The target was the transcriptional regulator MntR from Coprothermobacter: MVEDTAPTQREEDIIEAIYRNPHRDQGVTVSELCKALVLAKPTVSLMVKKLQEKGLVTREPYKKIFLTKQGTEKAKAILRRHEAIKEILIKSGTPEDIAELDACKMEHFLHTETLEALMNSLFDPKEKERHNKKQPI

The starting binder was a nanobody, numbered sequentially along its chain: EVQLVESGGGLVQPGGSLRLSCAASGGTLGTYDVGWFRQAPGKEREFVAAILTRYEYTAYADSVKGRFTISADNSKNTAYLQMNSLKPEDTAVYYCAKRSGRNSADWGQGTLVTVSS

Predicted complex (target, then binder):
């Protein structure tokens, strides 16, 4: 994975928000992202421009933002990491709303090896396979 | 589940001040991104100000910079929008929003601010 083309935390929030939008196949507007993410339009527009330069989104003139194939795969990977961390935290007794917040912060800093070790330690193979089949909606 | 209730709206003369409150229940507000949007009749809801806890950053729309101040009091589980030097153009329903993790923002019901002689 090329590190210099990786999205920042803010950029990851954008591509996940696009992916989670139920109408993403018809495109997502900057205004929708602003409302979903509690961000100003210039901020969202700048991040969308950077994502476009990285090949993670495309944009029709004037309006709609679409994930590329690469952007879609990155969004899925981000969601899988988030959900894995969240499940670890819930298994350990963390309330769901706090687990959601902490997972969002932790996913940028944990190595994949650490996540795998924690999953193997806390879940039997059947529970682990159920997690691996979890897909973003 | 954190619910948001806005208060503090009302009628005020141009040049006046109001302080809006956004009280949270069912959870701790200080761990969220919290912001204010406003919607004038016939217009889209627009960003006003936010405390972006995820990014350790506070942001304001250009139209309100220097006049509005967003703050939070964690002991009261409440966010505030201090609005000074109000103009008729600030007339709108003001909405508080909060966002956690990767979830989309949740919204309060809104509080009406009318700036008129």
């Amino acid at each position: 994975m090329v590190e210099d083309t990786a999205p920042t935390q803010r950029e990851e929030d954008i591509i996940e928000a696009i992916y989670r939008n139920p109408h993403r196949d018809q495109g997502v507007t900057v205004s929708e992202l602003c409302k979903a993410l509690v961000l100003a339009k210039p901020t969202v527009s700048l991040m969308v421009k950077k994502l476009q330069e990285k090949g993670l989104v495309t944009r029709e003139p004037y309006k709609k933002i679409f994930l590329t194939k690469q952007g879609t795969e990155k969004a899925k990977a981000i969601l899988r990491r988030h959900e894995a961390i969240k499940e670890i935290l819930i298994k350990s007794g963390t309330p769901e709303d706090i687990a959601e917040l902490d997972a969002c912060k932790m996913e940028h800093f944990l190595h994949t090896e650490t996540l795998e070790a924690l999953m193997n330690s806390l879940f039997d193979p059947k529970e682990k396979e159920r997690h691996n089949k979890k897909q973003p909606i | 589940e954190v619910q948001l209730v806005e208060s503090g709206g009302g009628l005020v003369q141009p040049g006046g001040s109001l302080r809006l409150s956004c009280a949270a229940s069912g959870g701790t507000l200080g761990t969220y991104d919290v912001g204010w949007f406003r919607q004038a009749p016939g217009k889209e809801r627009e960003f006003v100000a936010a405390i972006l806890t995820r990014y350790e950053y506070t942001a304001y729309a250009d139209s309100v910079k220097g006049r509005f101040t967003i703050s939070a009091d964690n002991s009261k589980n409440t966010a505030y929008l201090q609005m000074n030097s109000l103009k008729p153009e600030d007339t709108a329903v003001y909405y508080c929003a909060k966002r956690s993790g990767r979830n989309s923002a949740d919204w309060g019901q809104g509080t009406l601010v009318t700036v008129s002689s």

All structures and binding effects described here were estimated by computation, and only experiments could confirm them.

## Step 1: A97V and R102W

Both swaps lay in CDR3. A97 had only grazed the target's V38, while R102 rested against target H82 and hydrogen-bonded through its backbone to E100. The pair brought a predicted gain and became the parent sequence.

V97 packed against V38. W102 kept the backbone bond, spread across target D13, E16, A17, R20, L37 and C104, and hydrogen-bonded to E16. An indole offers both a broad face and a donor, which may suit this mixed surface, but the credit could not be divided between the swaps.

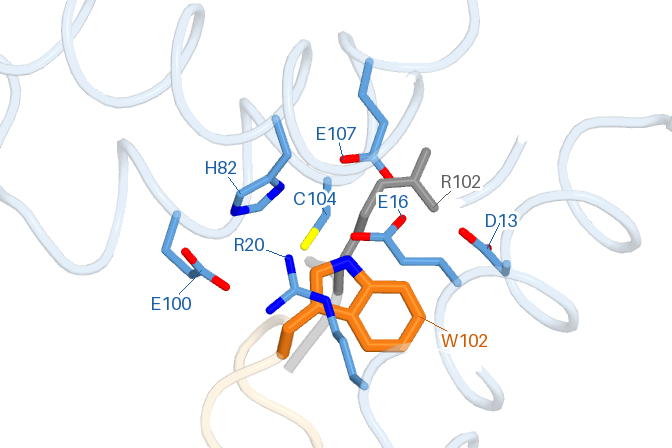
R102W near target D13, E16, R20, H82 and E100, with the old side chain gray, the new one orange and target residues blue. Only one of the repeated predictions is pictured each time, with dashes for its possible hydrogen bonds; the text goes by what most predictions agree on, which may be fewer bonds.

## Step 2: T31K and L52Y

T31 in CDR1 had touched target L101, and L52 in CDR2 had touched L39. The variant was inferior by the score and was set aside.

K31 reached target I98, and Y52 added a hydrogen bond to the backbone of V38 while staying against L39. However, the binder's R54 and Y55 lost their bonds to the L37 backbone and D13, respectively. The larger ring may have displaced its CDR2 neighbors.

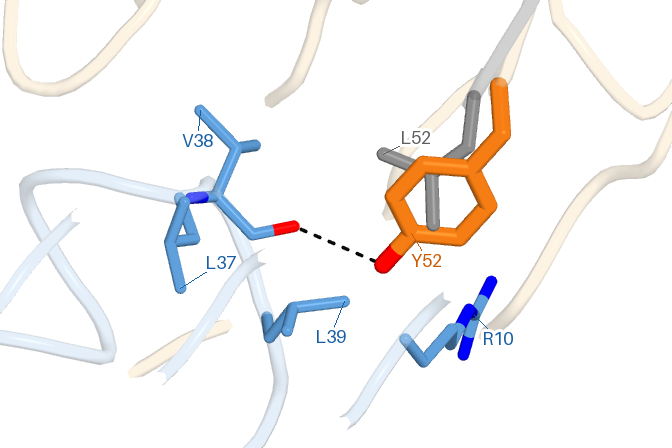
L52Y beside target L37, V38 and L39.

## Step 3: Y32W and Y55M

Y32 in CDR1 had leaned on target L101. Y55 in CDR2 had packed against Q9 and R10 and hydrogen-bonded to D13. Replacing both produced a large predicted loss.

W32 extended to target C104, but M55 retained only R10, and the binder's R54 again released the L37 backbone. Methionine cannot replace a hydroxyl as a donor to aspartate, a plausible cost, although either swap could have been responsible.

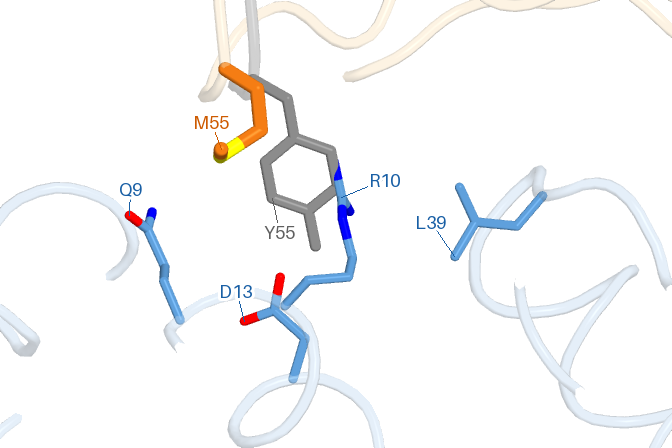
Y55M near target Q9, R10 and D13.

## Step 4: Y55R and S100K

Y55, the partner of target Q9, R10 and D13, was changed along with CDR3's S100, which only brushed target E100 and L101. By the score, the result was far inferior to the parent sequence.

R55 found no lasting partner, K100 scarcely met E100, and the binder's R54 lost its backbone bond. Nearby acids did not guarantee salt bridges, and target R10 may have repelled the new arginine.

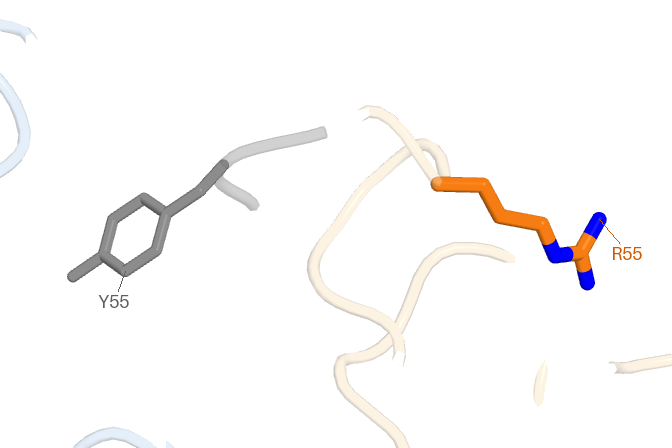
Y55R, with the old binder laid onto the new pose and no target residue close enough to draw.

## Step 5: Y32R and W102M

Y32 had contacted target L101, while W102 covered the patch around E16, A17 and R20. A large predicted loss followed, and neither swap was kept.

R32 still touched L101. M102 lay against target E16, R20, H82 and C104, but lacked both the bond to E16 and the backbone bond to E100. A flexible chain probably substituted poorly for the rigid indole, though the change at position 32 may also have contributed.

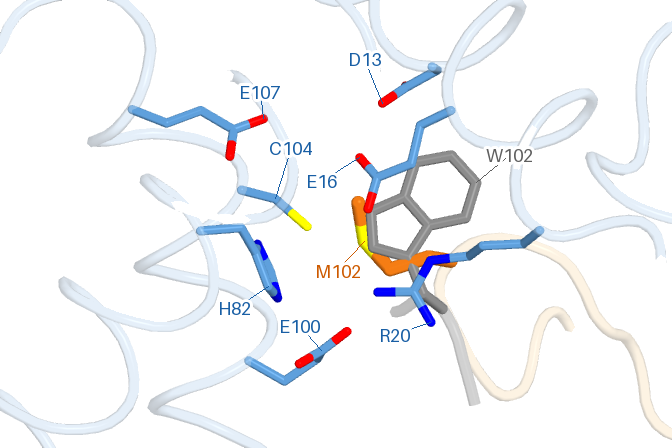
W102M among target E16, R20, H82, E100 and C104.

## Step 6: T31K

This time T31, which rested on target L101, was replaced alone. The variant was superior by the score and became the parent sequence.

K31 packed against target I98, presumably through its long hydrocarbon stem, and no salt bridge appeared. The gain came even though the binder's W102 gave up contact with D13 and C104. It also pointed to L52Y as the likely liability in step 2.

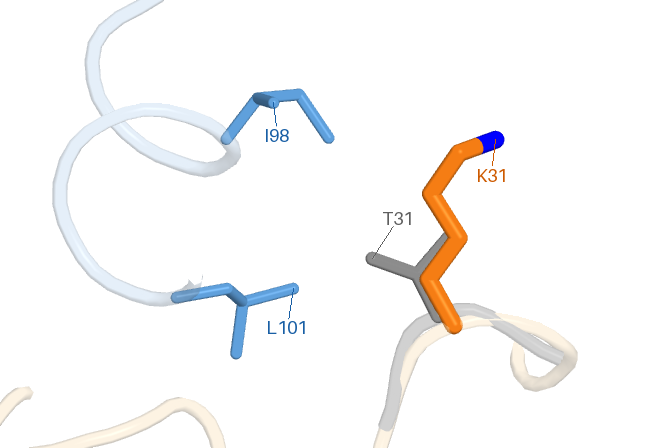
T31K beside target I98 and L101.

## Step 7: S100N

The binder's S100 sat at the fringe of target E100 and L101. Swapping it for asparagine gave a predicted gain, and N100 was carried forward.

The new residue touched the target just as lightly, but the binder's N103 acquired a hydrogen bond to target E96. The benefit may therefore have been indirect, arising from the shape of CDR3.

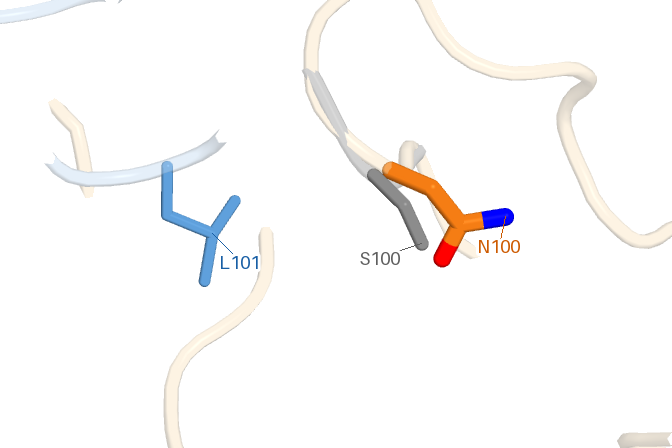
S100N near target L101.

## Step 8: L52F and R99L

L52 had packed against target V38 and L39. R99 in CDR3 had lain along L37 and V38 and hydrogen-bonded to the backbone of A36. Together the swaps were far inferior by the score.

No reliable binding arrangement emerged, so new contacts could not be read. Leucine lacks arginine's side-chain donors, and phenylalanine may have crowded position 52, but these remained guesses.

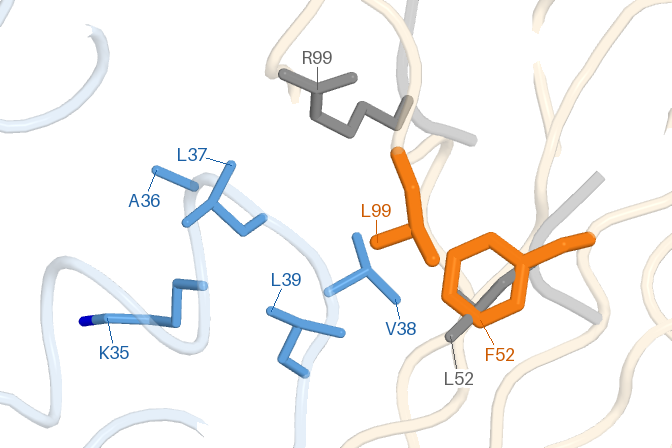
R99L and L52F near target A36, L37, V38 and L39, with the variant laid onto the earlier design's pose.

## Step 9: R54I

R54 in CDR2 had hydrogen-bonded to the backbone of target L37. This single swap caused a large predicted loss.

I54 only skimmed target Q9 and K105, and the nanobody shifted. Its R99 lost the bond to A36, and W102 parted from E16. Arginine's reach and donor groups seemed to hold the whole binder in register, which a short, branched hydrocarbon could not do.

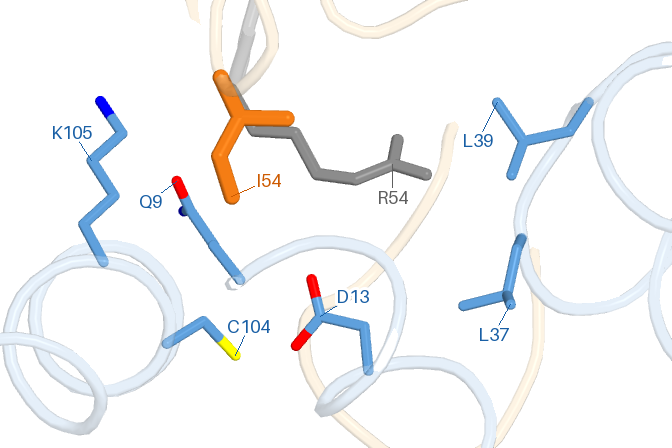
R54I near target Q9, L37 and K105.

## Step 10: Y32F and L52S

In the parent sequence, Y32 now hydrogen-bonded to target D97 as well as touching L101, and L52 covered V38 and L39. The double swap proved far inferior by the score.

F32 kept L101 but had no hydroxyl for D97, while S52 made no persistent contact. The binder's R54 formed a salt bridge with target D13, yet both it and R99 lost their bonds to the target backbone. Either the missing hydroxyl or the reduced nonpolar cover could have mattered.

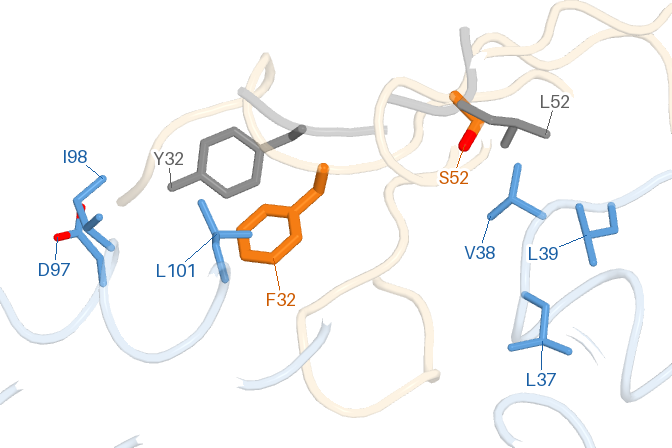
Y32F and L52S near target D97, L101, V38 and L39.

## Step 11: W102Y

W102 had packed against target E16, A17, R20, L37 and H82, with a hydrogen bond to E16 and a backbone bond to E100. With tyrosine there, the design suffered a predicted loss.

Y102 merely packed against E100, and the binder's Y32 and R99 also lost their hydrogen bonds. An aromatic ring alone was apparently insufficient: the indole's size and donor position seemed to count.

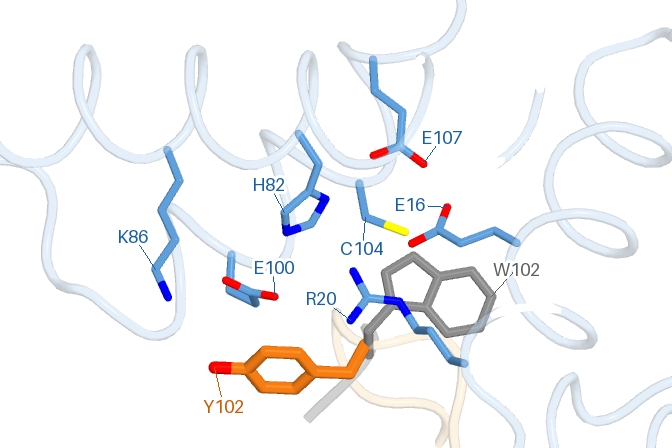
W102Y among target E16, R20, H82 and E100.

## Step 12: Y57H

Y57 in CDR2 had no regular partner on the target. Histidine left the score essentially unchanged, and the parent sequence was retained.

H57 just brushed target R10. The binder's R54 gained a salt bridge with D13 and N103 a hydrogen bond to K86, without a net predicted benefit. Position 57 was probably peripheral.

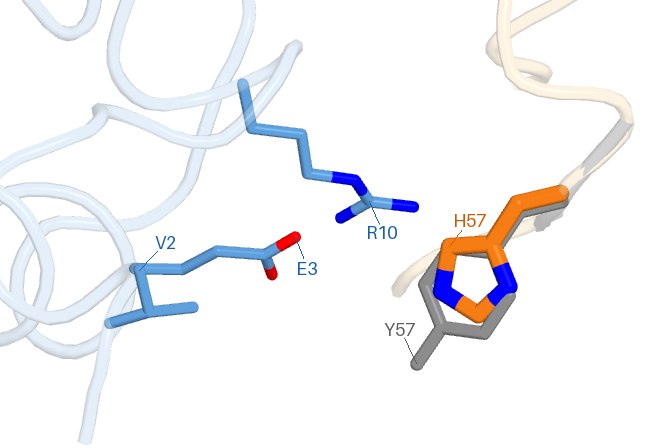
Y57H near target R10.

## Step 13: Y32M

Y32, bonded to target D97 and resting on L101, was exchanged on its own. The predicted loss was large.

M32 preserved the L101 contact but not the hydrogen bond, and the binder's R99 and N103 lost their bonds to A36 and E96. Nonpolar contact alone appeared unable to do the tyrosine's job.

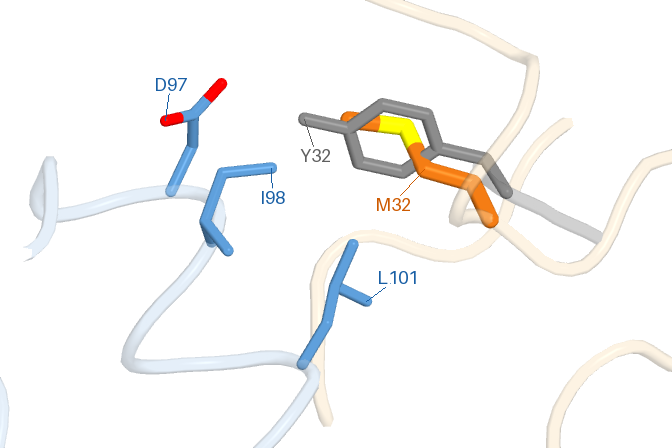
Y32M beside target D97, I98 and L101.

## Step 14: Y32F and V97I

Y32, the partner of target D97 and L101, was swapped together with the binder's V97, which packed against V38. The score placed this variant far below the parent sequence.

The nanobody moved: F32 had no stable contact, I97 left V38 and barely reached target F123, and framework W107 came away from K35. Removing a hydroxyl, adding bulk near V38, or both may have unseated it.

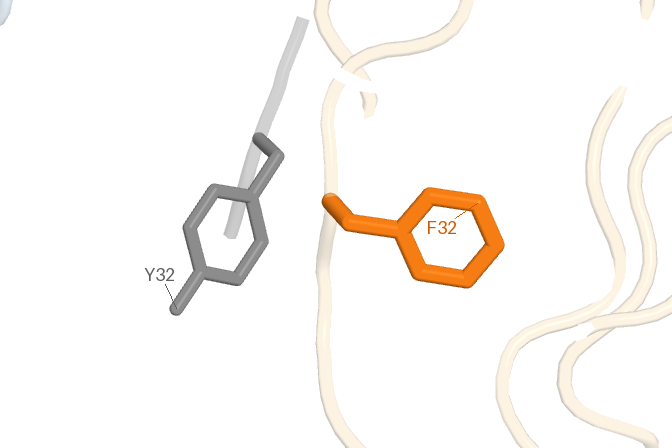
Y32F, with the old binder laid onto the new pose and no target residue close enough to draw.

## Step 15: Y32L

Leucine alone took the place of Y32 and its contacts with target D97 and L101. This variant was far inferior by the score.

L32 held no consistent contact, the binder shifted, and its R54 and R99 lost their bonds to the target backbone. Every variant lacking Y32 had fared much worse, suggesting that the ring and hydroxyl worked together.

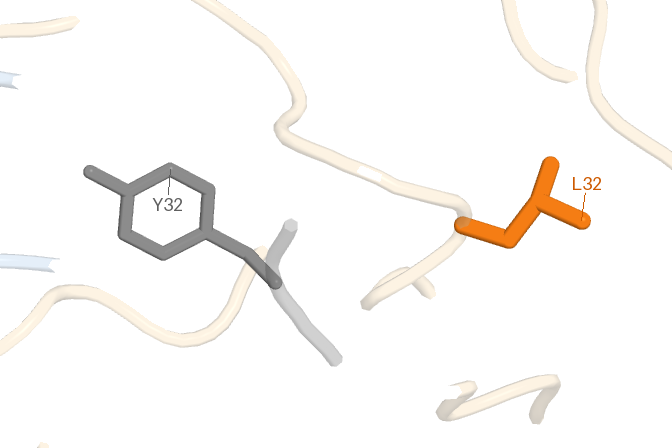
Y32L, with the old binder laid onto the new pose and no target residue close enough to draw.

## Step 16: K31T and G101D

K31, which lay against target I98, reverted to threonine. G101 in CDR3, lightly touching target E100, L101 and C104, became aspartate. The outcome was a large predicted loss.

No dependable pose was found. The reversion undid an earlier gain, but threonine had been compatible with a defined pose before. That cast suspicion on aspartate, which could have strained the loop or repelled target E100.

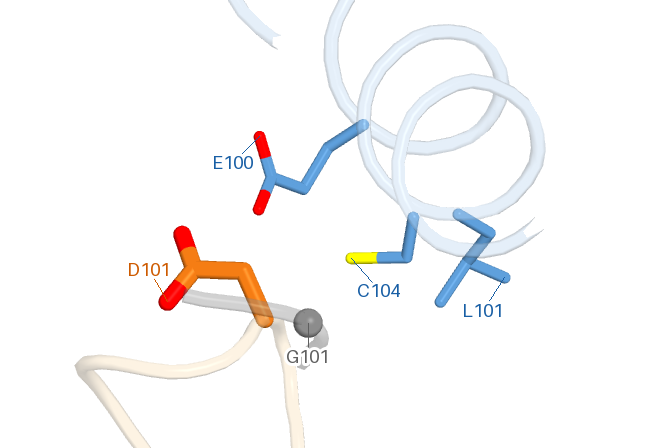
G101D near target E100, L101 and C104, with the variant laid onto the earlier design's pose.

## What the predictions favored

The best design came from step 7 and carried T31K, A97V, S100N and R102W. It was far superior to the start by the score, with a confidently predicted interface.

Its sequence was: EVQLVESGGGLVQPGGSLRLSCAASGGTLGKYDVGWFRQAPGKEREFVAAILTRYEYTAYADSVKGRFTISADNSKNTAYLQMNSLKPEDTAVYYCVKRNGWNSADWGQGTLVTVSS

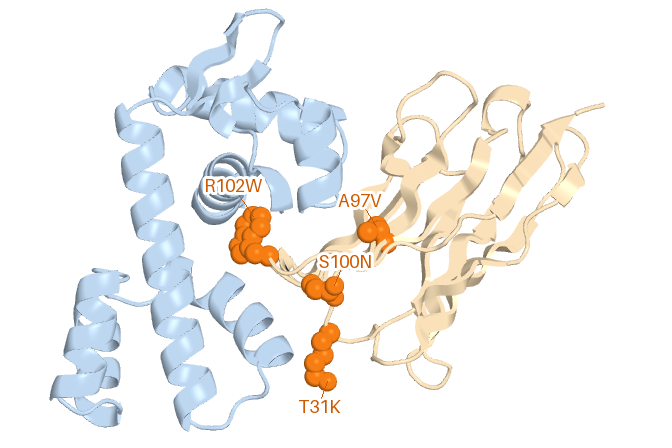
The whole final complex, with the target pale blue, the binder pale orange and the side chains that differ from the start as orange spheres.

The predictions favored nonpolar cover over the target's V38–A40 loop, supplied by the binder's L52, V97 and framework F37 and F47. Arginines at binder positions 54 and 99 bonded to the adjacent backbone of L37 and A36. Framework W107 against target K35 and E44 bonded to S31 completed this region, although the framework was never varied.

Elsewhere, the preference was for aromatics that also donate hydrogen bonds: binder Y32 for target D97 and L101, W102 for the patch around E16, and, less certainly, Y55 for R10 and D13. Lysine at binder position 31 and asparagine at 100 each gave a predicted gain.

The predictions argued against replacing Y32, R54 or W102 and, more tentatively, against resizing L52 or putting an acid at binder position 101. New contacts generally failed to compensate when the established hydrogen bonds were lost.